# Designing a minibinder for a Roseburia transglutaminase-like protein

The target is a transglutaminase-like domain-containing protein from Roseburia, possibly a single domain of it.

Target sequence: MDMSLLQTKMKPATPLPELQTVEDIYRWIDENIAYGWQDKDGGTHTSEMKDFRRLYRTMSVTETLRQKIGTCIEQVALMHELLDAIGIPNQMYCCRIFEPDDYGNLEEEEHMHCFLLYFQNGKTYHMEHPNVEQKGIYEYPTEEAALRTITEYYVKLRGGKESPTTCFSGVPAGVSFREFNAFINHLA

Starting binder sequence: MRLRVSRRELRRLIRLSYRIARELRRALRRATGLDVSPVFVFVLRPTSDPDEVDVDISLSIFRQ

Predicted structure:
């Protein structure tokens, strides 16, 4: 029997890779997932961010595995699923930097980054892959310490000329980028 | 500091925090000569009420 015929009538979910450790997960993502995004018409983009906000469509984990591209959102969601599969507690975060204009009006977020913290042996770890300049796994004594260091990174990235408000939102499991963005914008 | 606030209250807190941070930066520069970045950090967690949010607010001061 040709199993490919059975699968042709259905687009099966791409299974999660079978990985055993956090290091295996990080290496697999590094080797298999490039930074990129899918627009609402199904086009893929790996080097251009023109009209990203208007055209971006969040991919599911299954689609991310098939397309082998992802923004911070897709890559963090994939990390979350892979860590869950091996029973490691973790939290997805989205960081938004608010830079009001001279009259105190909040502008739409110009800088947003999703990242993941995982928890082992009473410590907190920041798994970073989408931000190429900060790729790695970083250890902290607490979740609070991790968030403080990540805030310092964004302050330094902006040259320290502004005093932005940093807002970290824990992303519930299964929340799409559109749902999360609506939550954040509704609060603003 | 931990608060449970409405969406309107959160927006006002974010706006206020930015103004306070700017004034604090200016005051510290005048008083000490240090160029620092005071930054309010908000950690938001959803509640069962979609019109409310749990907020953990802190202030961190970073040297330029």
């Amino acid at each position: 029997m040709d199993m490919s015929l059975l699968q042709t009538k259905m687009k099966p979910a791409t299974p999660l890779p079978e990985l055993q450790t956090v290091e295996d997960i990080y290496r697999w993502i590094d080797e298999n997932i490039a930074y990129g995004w899918q627009d609402k018409d199904g086009g893929t983009h790996t080097s251009e961010m023109k009209d990203f906000r208007r055209l971006y469509r969040t991919m599911s984990v299954t689609e991310t595995l098939r397309q082998k591209i992802g923004t911070c959102i897709e890559q963090v969601a994939l990390m979350h699923e892979l860590l869950d599969a091996i029973g490691i507690p973790n939290q997805m975060y989205c960081c938004r930097i608010f830079e009001p204009d001279d009259y105190g009006n909040l502008e739409e977020e110009e800088h947003m980054h999703c990242f993941l913290l995982y928890f082992q042996n009473g410590k907190t770890y920041h798994m970073e892959h989408p931000n190429v300049e900060q790729k790695g796994i970083y250890e902290y004594p607490t979740e609070e310490a991790a968030l403080r260091t990540i805030t310092e990174y964004y302050v330094k990235l902006r040259g320290g000329k502004e005093s932005p408000t940093t807002c970290f939102s824990g992303v519930p499991a299964g929340v799409s980028f559109r749902e999360f963005n609506a939550f954040i914008n509704h609060l603003a | 500091m931990r608060l449970r606030v409405s969406r309107r209250e959160l927006r006002r807190l974010i706006r206020l925090s930015y103004r306070i941070a700017r004034e604090l930066r200016r005051a510290l520069r005048r008083a000490t000569g240090l160029d620092v970045s005071p930054v309010f950090v908000f950690v938001l967690r959803p509640t069962s009420d979609p019109d409310e949010v749990d907020v953990d607010i802190s202030l961190s001061i970073f040297r330029q």

All structures and binding changes described here come from computation, and none has been measured.

## Variant 1

Q: The binder's Pro38 makes a backbone hydrogen bond to target Ser163. Its strand residue Leu44 rests against target Cys167 and Ser169 and pairs backbones with Phe168 and Gly170. What do P38Q and L44P do together?

A: The predicted effect is strongly negative, so the starting design remains the parent. The variant cannot be placed reliably on the target. Proline lacks the amide hydrogen needed for strand pairing, which makes L44P a likely culprit, though P38Q may contribute.

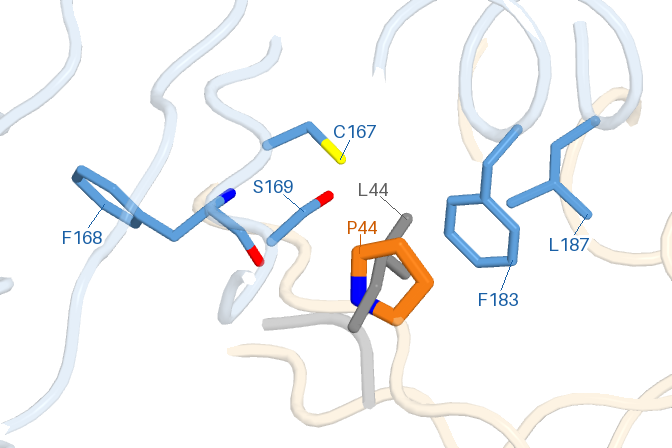
L44P, laid onto the parent's pose, near target Cys167, Phe168 and Ser169, with the old side chain gray, the new one orange and target residues blue. Here and below, any dashes link polar atoms that lie close in one sampled model; some don't hold up in repeat predictions, and the text doesn't count them.

## Variant 2

Q: Pro46, in a binder loop, touches target Pro172. How does P46L fare?

A: Predicted binding is about the same, and the parent stays. Leucine keeps the Pro172 contact and reaches target Phe180 and Phe183, while the binder shifts position. The added nonpolar contact brings no clear benefit.

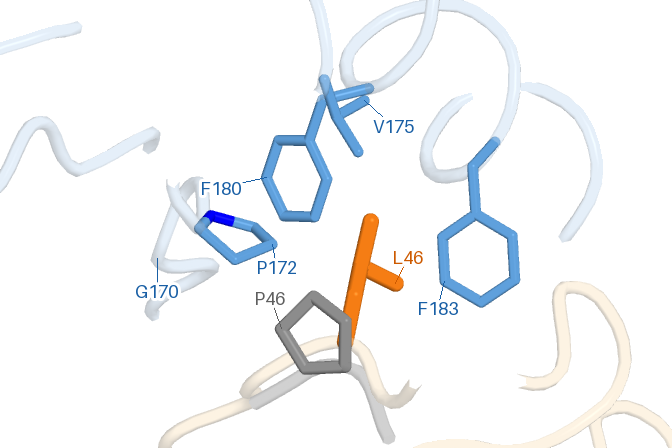
P46L with target Pro172, Phe180 and Phe183.

## Variant 3

Q: The binder's helix residue Arg7 grazes target His186 and Leu187. Its Phe42 lies against target Thr165 and Cys167 and pairs backbones with Thr166 and Phe168. What follows from R7H with F42R?

A: This variant is expected to be a much weaker binder and is dropped. No dependable binding arrangement emerges. Burying a charge in place of the ring probably costs more than altering the peripheral Arg7, but the mutations are not tested separately.

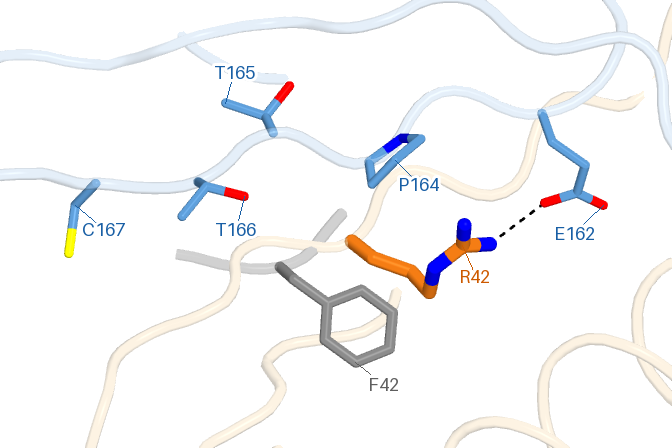
F42R with target Thr165, Thr166 and Cys167.

## Variant 4

Q: On neighboring binder strands, Val41 contacts target Phe168 and Ser60 only brushes target Arg148. What is the effect of V41A plus S60Y?

A: The pair comes out ahead in the prediction and is carried forward. Ala41 still touches Phe168, while Tyr60 lies along the target helix at Arg148 and Thr151 and hydrogen-bonds to Glu144. The binder's Arg15 trades a hydrogen bond to target Gly104 for contact with Leu106. Tyrosine plausibly spans a gap that serine cannot, although the credit belongs to the pair.

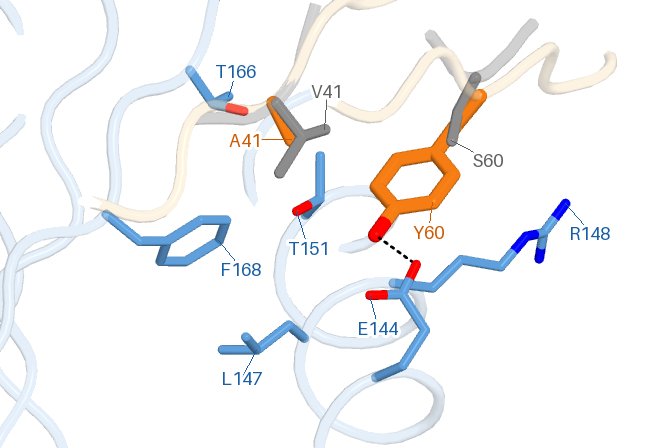
S60Y and V41A with target Glu144, Arg148, Thr151 and Phe168.

## Variant 5

Q: Tyr18, on the binder's helix, sits against target Pro100 and Pro164. What happens when Y18F removes its hydroxyl?

A: The variant is predicted to bind more tightly and becomes the parent. Phe18 keeps both prolines and adds target Phe98, Glu99, Tyr103 and Thr165, while the binder's Ile61 gains a backbone hydrogen bond to target Arg148. Without a polar tip to accommodate, the ring probably settles better among these largely nonpolar surfaces.

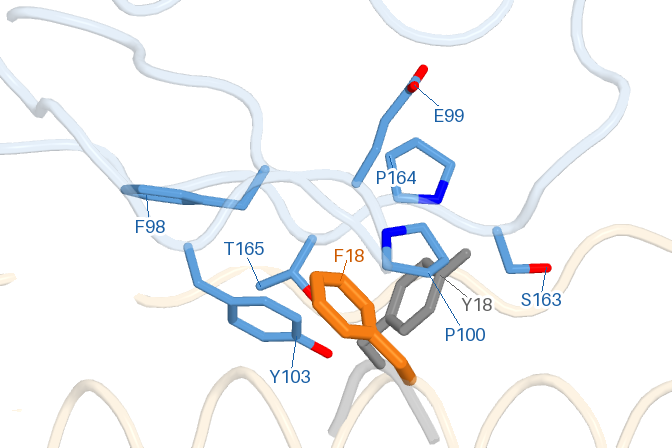
Y18F with target Phe98, Glu99, Pro100, Tyr103, Pro164 and Thr165.

## Variant 6

Q: The binder's strand residue Phe62 covers Arg148, Thr151 and Glu152 on the target helix. How does F62E compare with the parent?

A: It falls far behind in the prediction, and Phe62 stays. Glutamate forms a salt bridge with target Lys156 but gives up the ring's contacts. The binder's Tyr60 also loses target Thr151 and its Phe18 loses Pro164, although its Leu44 gains Cys167. An exposed ion pair seems a poor substitute for broad aromatic packing.

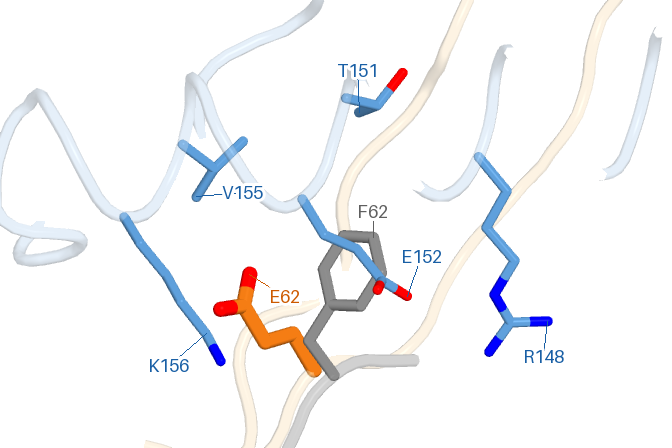
F62E with target Arg148, Thr151, Glu152 and Lys156.

## Variant 7

Q: Ser17, in the binder's helix, hydrogen-bonds to target Thr165. What does S17G do?

A: The predicted effect is negative, so the parent is unchanged. Glycine makes no lasting contact, the binder moves, and its Phe18 loses target Glu99, Pro164 and Thr165. The serine hydroxyl may help position the neighboring ring, and glycine may also loosen the helix.

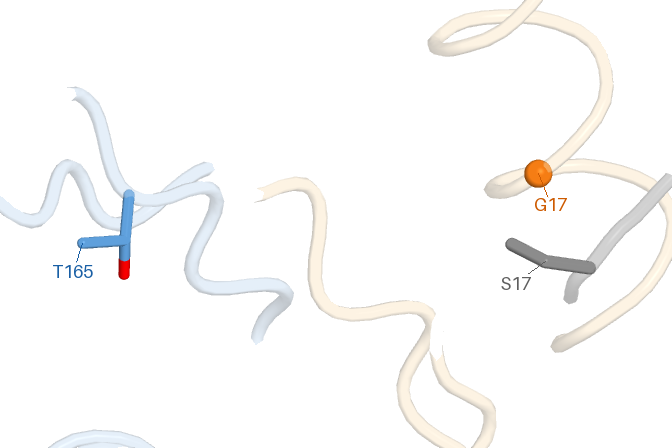
S17G with target Thr165.

## Variant 8

Q: The binder's Phe18 nestles among target Phe98, Glu99, Pro100, Tyr103, Pro164 and Thr165. What is the result of F18R?

A: The variant is predicted to bind far more weakly and is discarded. Arginine finds no stable partner, even with Glu99 nearby, and the binder shifts. Hydrogen bonds from its Ser17, Pro38 and Phe40 to target Ser163, Thr165 and Thr166 disappear. The ring apparently anchors its surroundings in a way that a flexible, charged chain cannot.

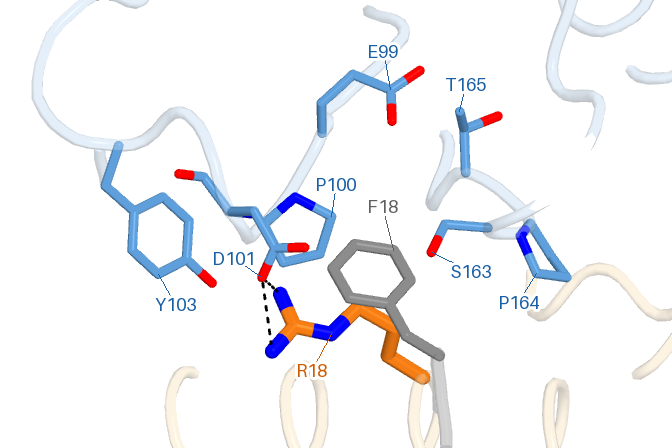
F18R with target Glu99, Pro100, Tyr103, Pro164 and Thr165.

## Variant 9

Q: Val39, near the start of the binder's pairing strand, touches target Val155 and Pro164. How does V39S fare?

A: It is expected to be a stronger binder and is the new parent. Ser39 hydrogen-bonds to the backbone of Pro164. Elsewhere, the binder's Leu44 and Ile61 lose hydrogen bonds to target Gly170 and Arg148, and its Pro46 leaves Pro172. Satisfying a backbone carbonyl beside the paired strands may outweigh these losses.

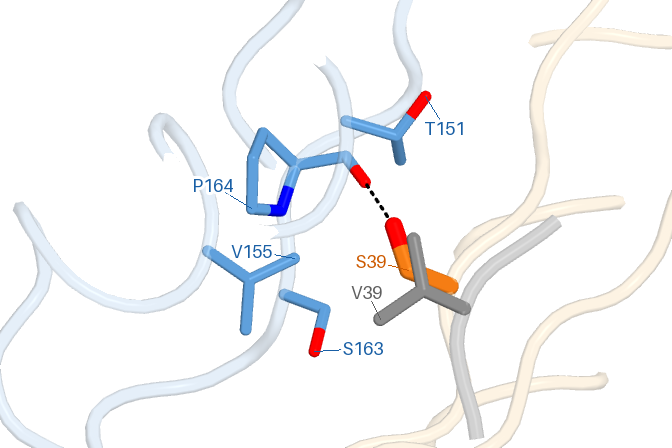
V39S with target Val155 and Pro164.

## Variant 10

Q: In this parent, binder Phe18 contacts target Phe98, Glu99, Pro100, Pro164 and Thr165. What does F18T change?

A: The variant comes out behind in the prediction and is not kept. Threonine reaches only Glu99 and Pro100, and the binder's Arg22 moves against Pro100. A short, polar side chain probably leaves much of the site unfilled.

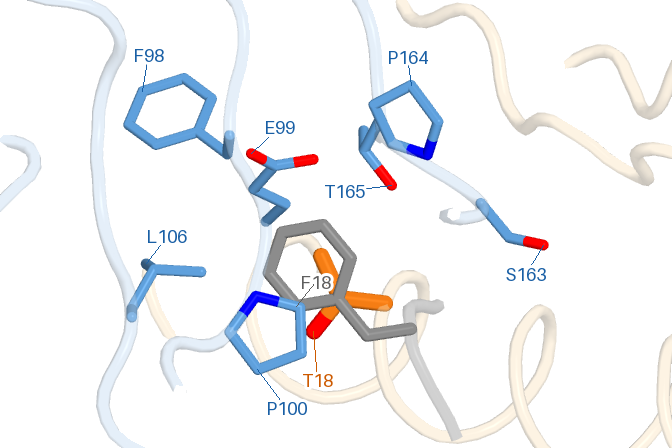
F18T with target Phe98, Glu99, Pro100, Pro164 and Thr165.

## Variant 11

Q: The binder's helix residue Arg15 leans on target Tyr103 and Leu106, and its Phe42 sits on target Thr165 and Cys167 within the paired strand. What comes of R15G with F42Q?

A: Much weaker binding is predicted, and neither mutation is retained. Gln42 preserves the backbone pairing with target Thr166 and Phe168 but not the side-chain packing. Gly15 has no steady contact, and the binder's Ser17 loses its bond to Thr165. Strand pairing alone appears insufficient, though the loss cannot be divided between the mutations.

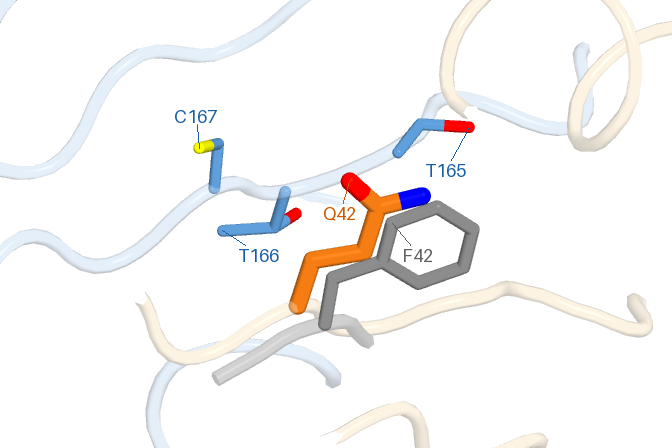
F42Q with target Thr165, Thr166 and Cys167.

## Variant 12

Q: The binder's strand residue Ala41 lightly touches target Thr151, Thr166 and Phe168. What is the effect of A41S?

A: The prediction is essentially level, so Ala41 stays. Serine adds a hydrogen bond to Thr151, which may only repay the cost of taking its hydroxyl out of water.

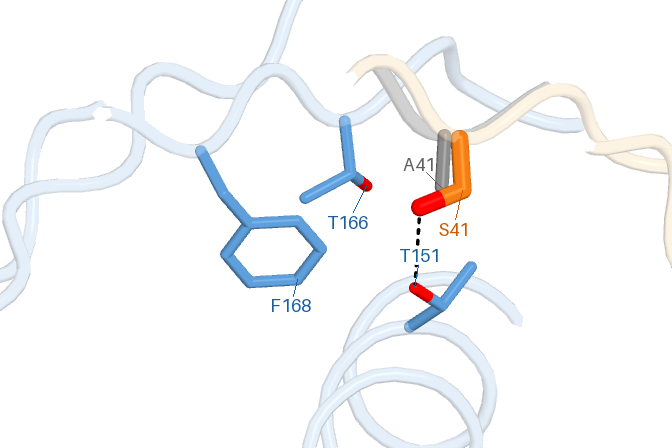
A41S with target Thr151, Thr166 and Phe168.

## Variant 13

Q: Binder Ser17 still hydrogen-bonds to target Thr165. What happens with S17Y?

A: The predicted effect is large and negative, and serine is kept. Tyrosine only skims Thr165 as the binder moves. The binder's Phe18 loses target Glu99, and its Arg7 loses a hydrogen bond to target His186. Taken with S17G, this suggests that the position needs a hydroxyl held close to the backbone.

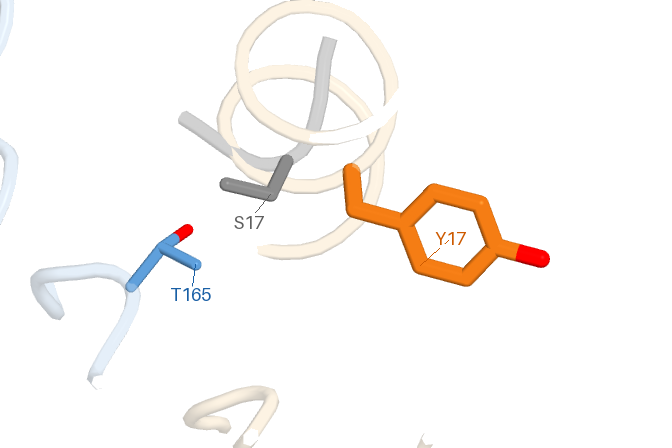
S17Y with target Thr165.

## Variant 14

Q: Binder Phe18 spans target Phe98, Glu99 and Pro100 on one side and Pro164 and Thr165 on the other. How does F18I compare?

A: It is expected to be a weaker binder, so the parent stands. Isoleucine keeps the first group but misses Pro164 and Thr165, while the binder's Ser37 gains a hydrogen bond to the backbone of target Gly160. Being nonpolar seems insufficient without the reach of a flat ring.

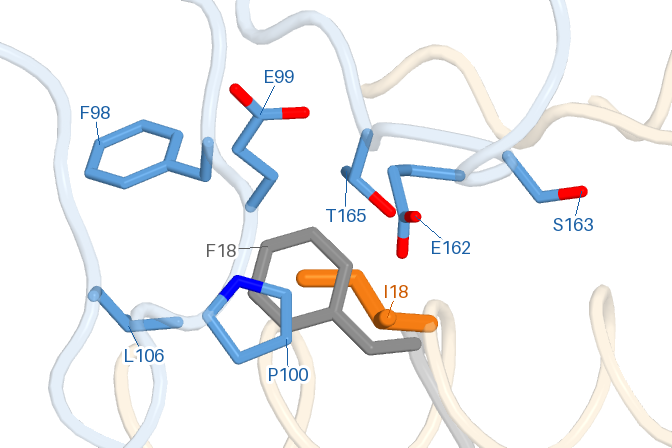
F18I with target Phe98, Glu99, Pro100 and Thr165.

## Variant 15

Q: Ile14, on the binder's helix, rests on target Phe98. What does I14M do?

A: The variant comes out far behind in the prediction and is set aside. Methionine touches Phe98 and also target Leu106 and Cys167, so the contacts do not explain the result.

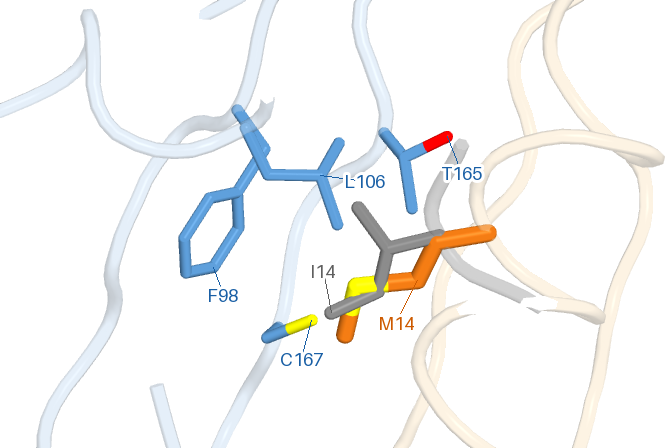
I14M with target Phe98, Leu106 and Cys167.

## The resulting design

The best design is variant 9, carrying Y18F, V39S, V41A and S60Y. It is predicted to bind much more tightly than the starting design, with a confidently modelled interface.

Final binder sequence: MRLRVSRRELRRLIRLSFRIARELRRALRRATGLDVSPSFAFVLRPTSDPDEVDVDISLYIFRQ

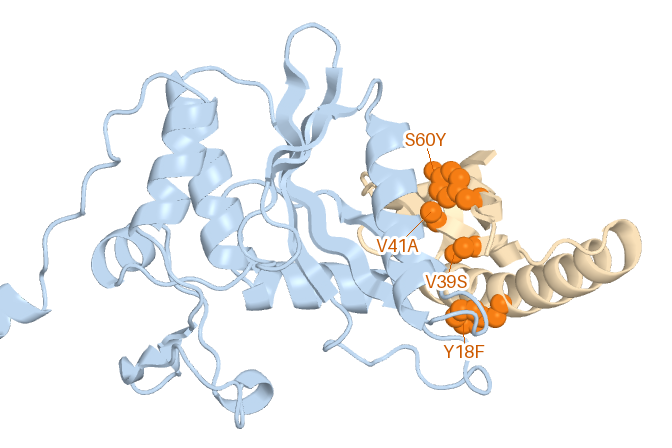
The whole final complex, with the target pale blue, the binder pale orange and side chains that differ from the start as orange spheres.

## What this target wants from a binder

The predictions favor a binder strand that pairs with target Thr166 and Phe168 through Phe40, Phe42 and Leu44. Ser39 extends this with a hydrogen bond to the target backbone, and either alanine or serine suits position 41. Proline at 44 and polar replacements at 42 look risky, though each is tested only alongside another mutation.

On the binder's helix, the predictions favor phenylalanine at 18, bridging target Phe98, Pro100 and Pro164, over tyrosine, isoleucine, threonine and especially arginine. Position 17 does best with serine bonded to Thr165, rather than glycine or a bulky ring, and position 14 prefers isoleucine to methionine.

Against the target helix from Glu144 to Val155, the favored binder residues are aromatic: Phe62 and, probably, Tyr60. Avoid trading these or the other interface rings for charged side chains, and do not assume that an extra contact, hydrogen bond or salt bridge will improve predicted binding.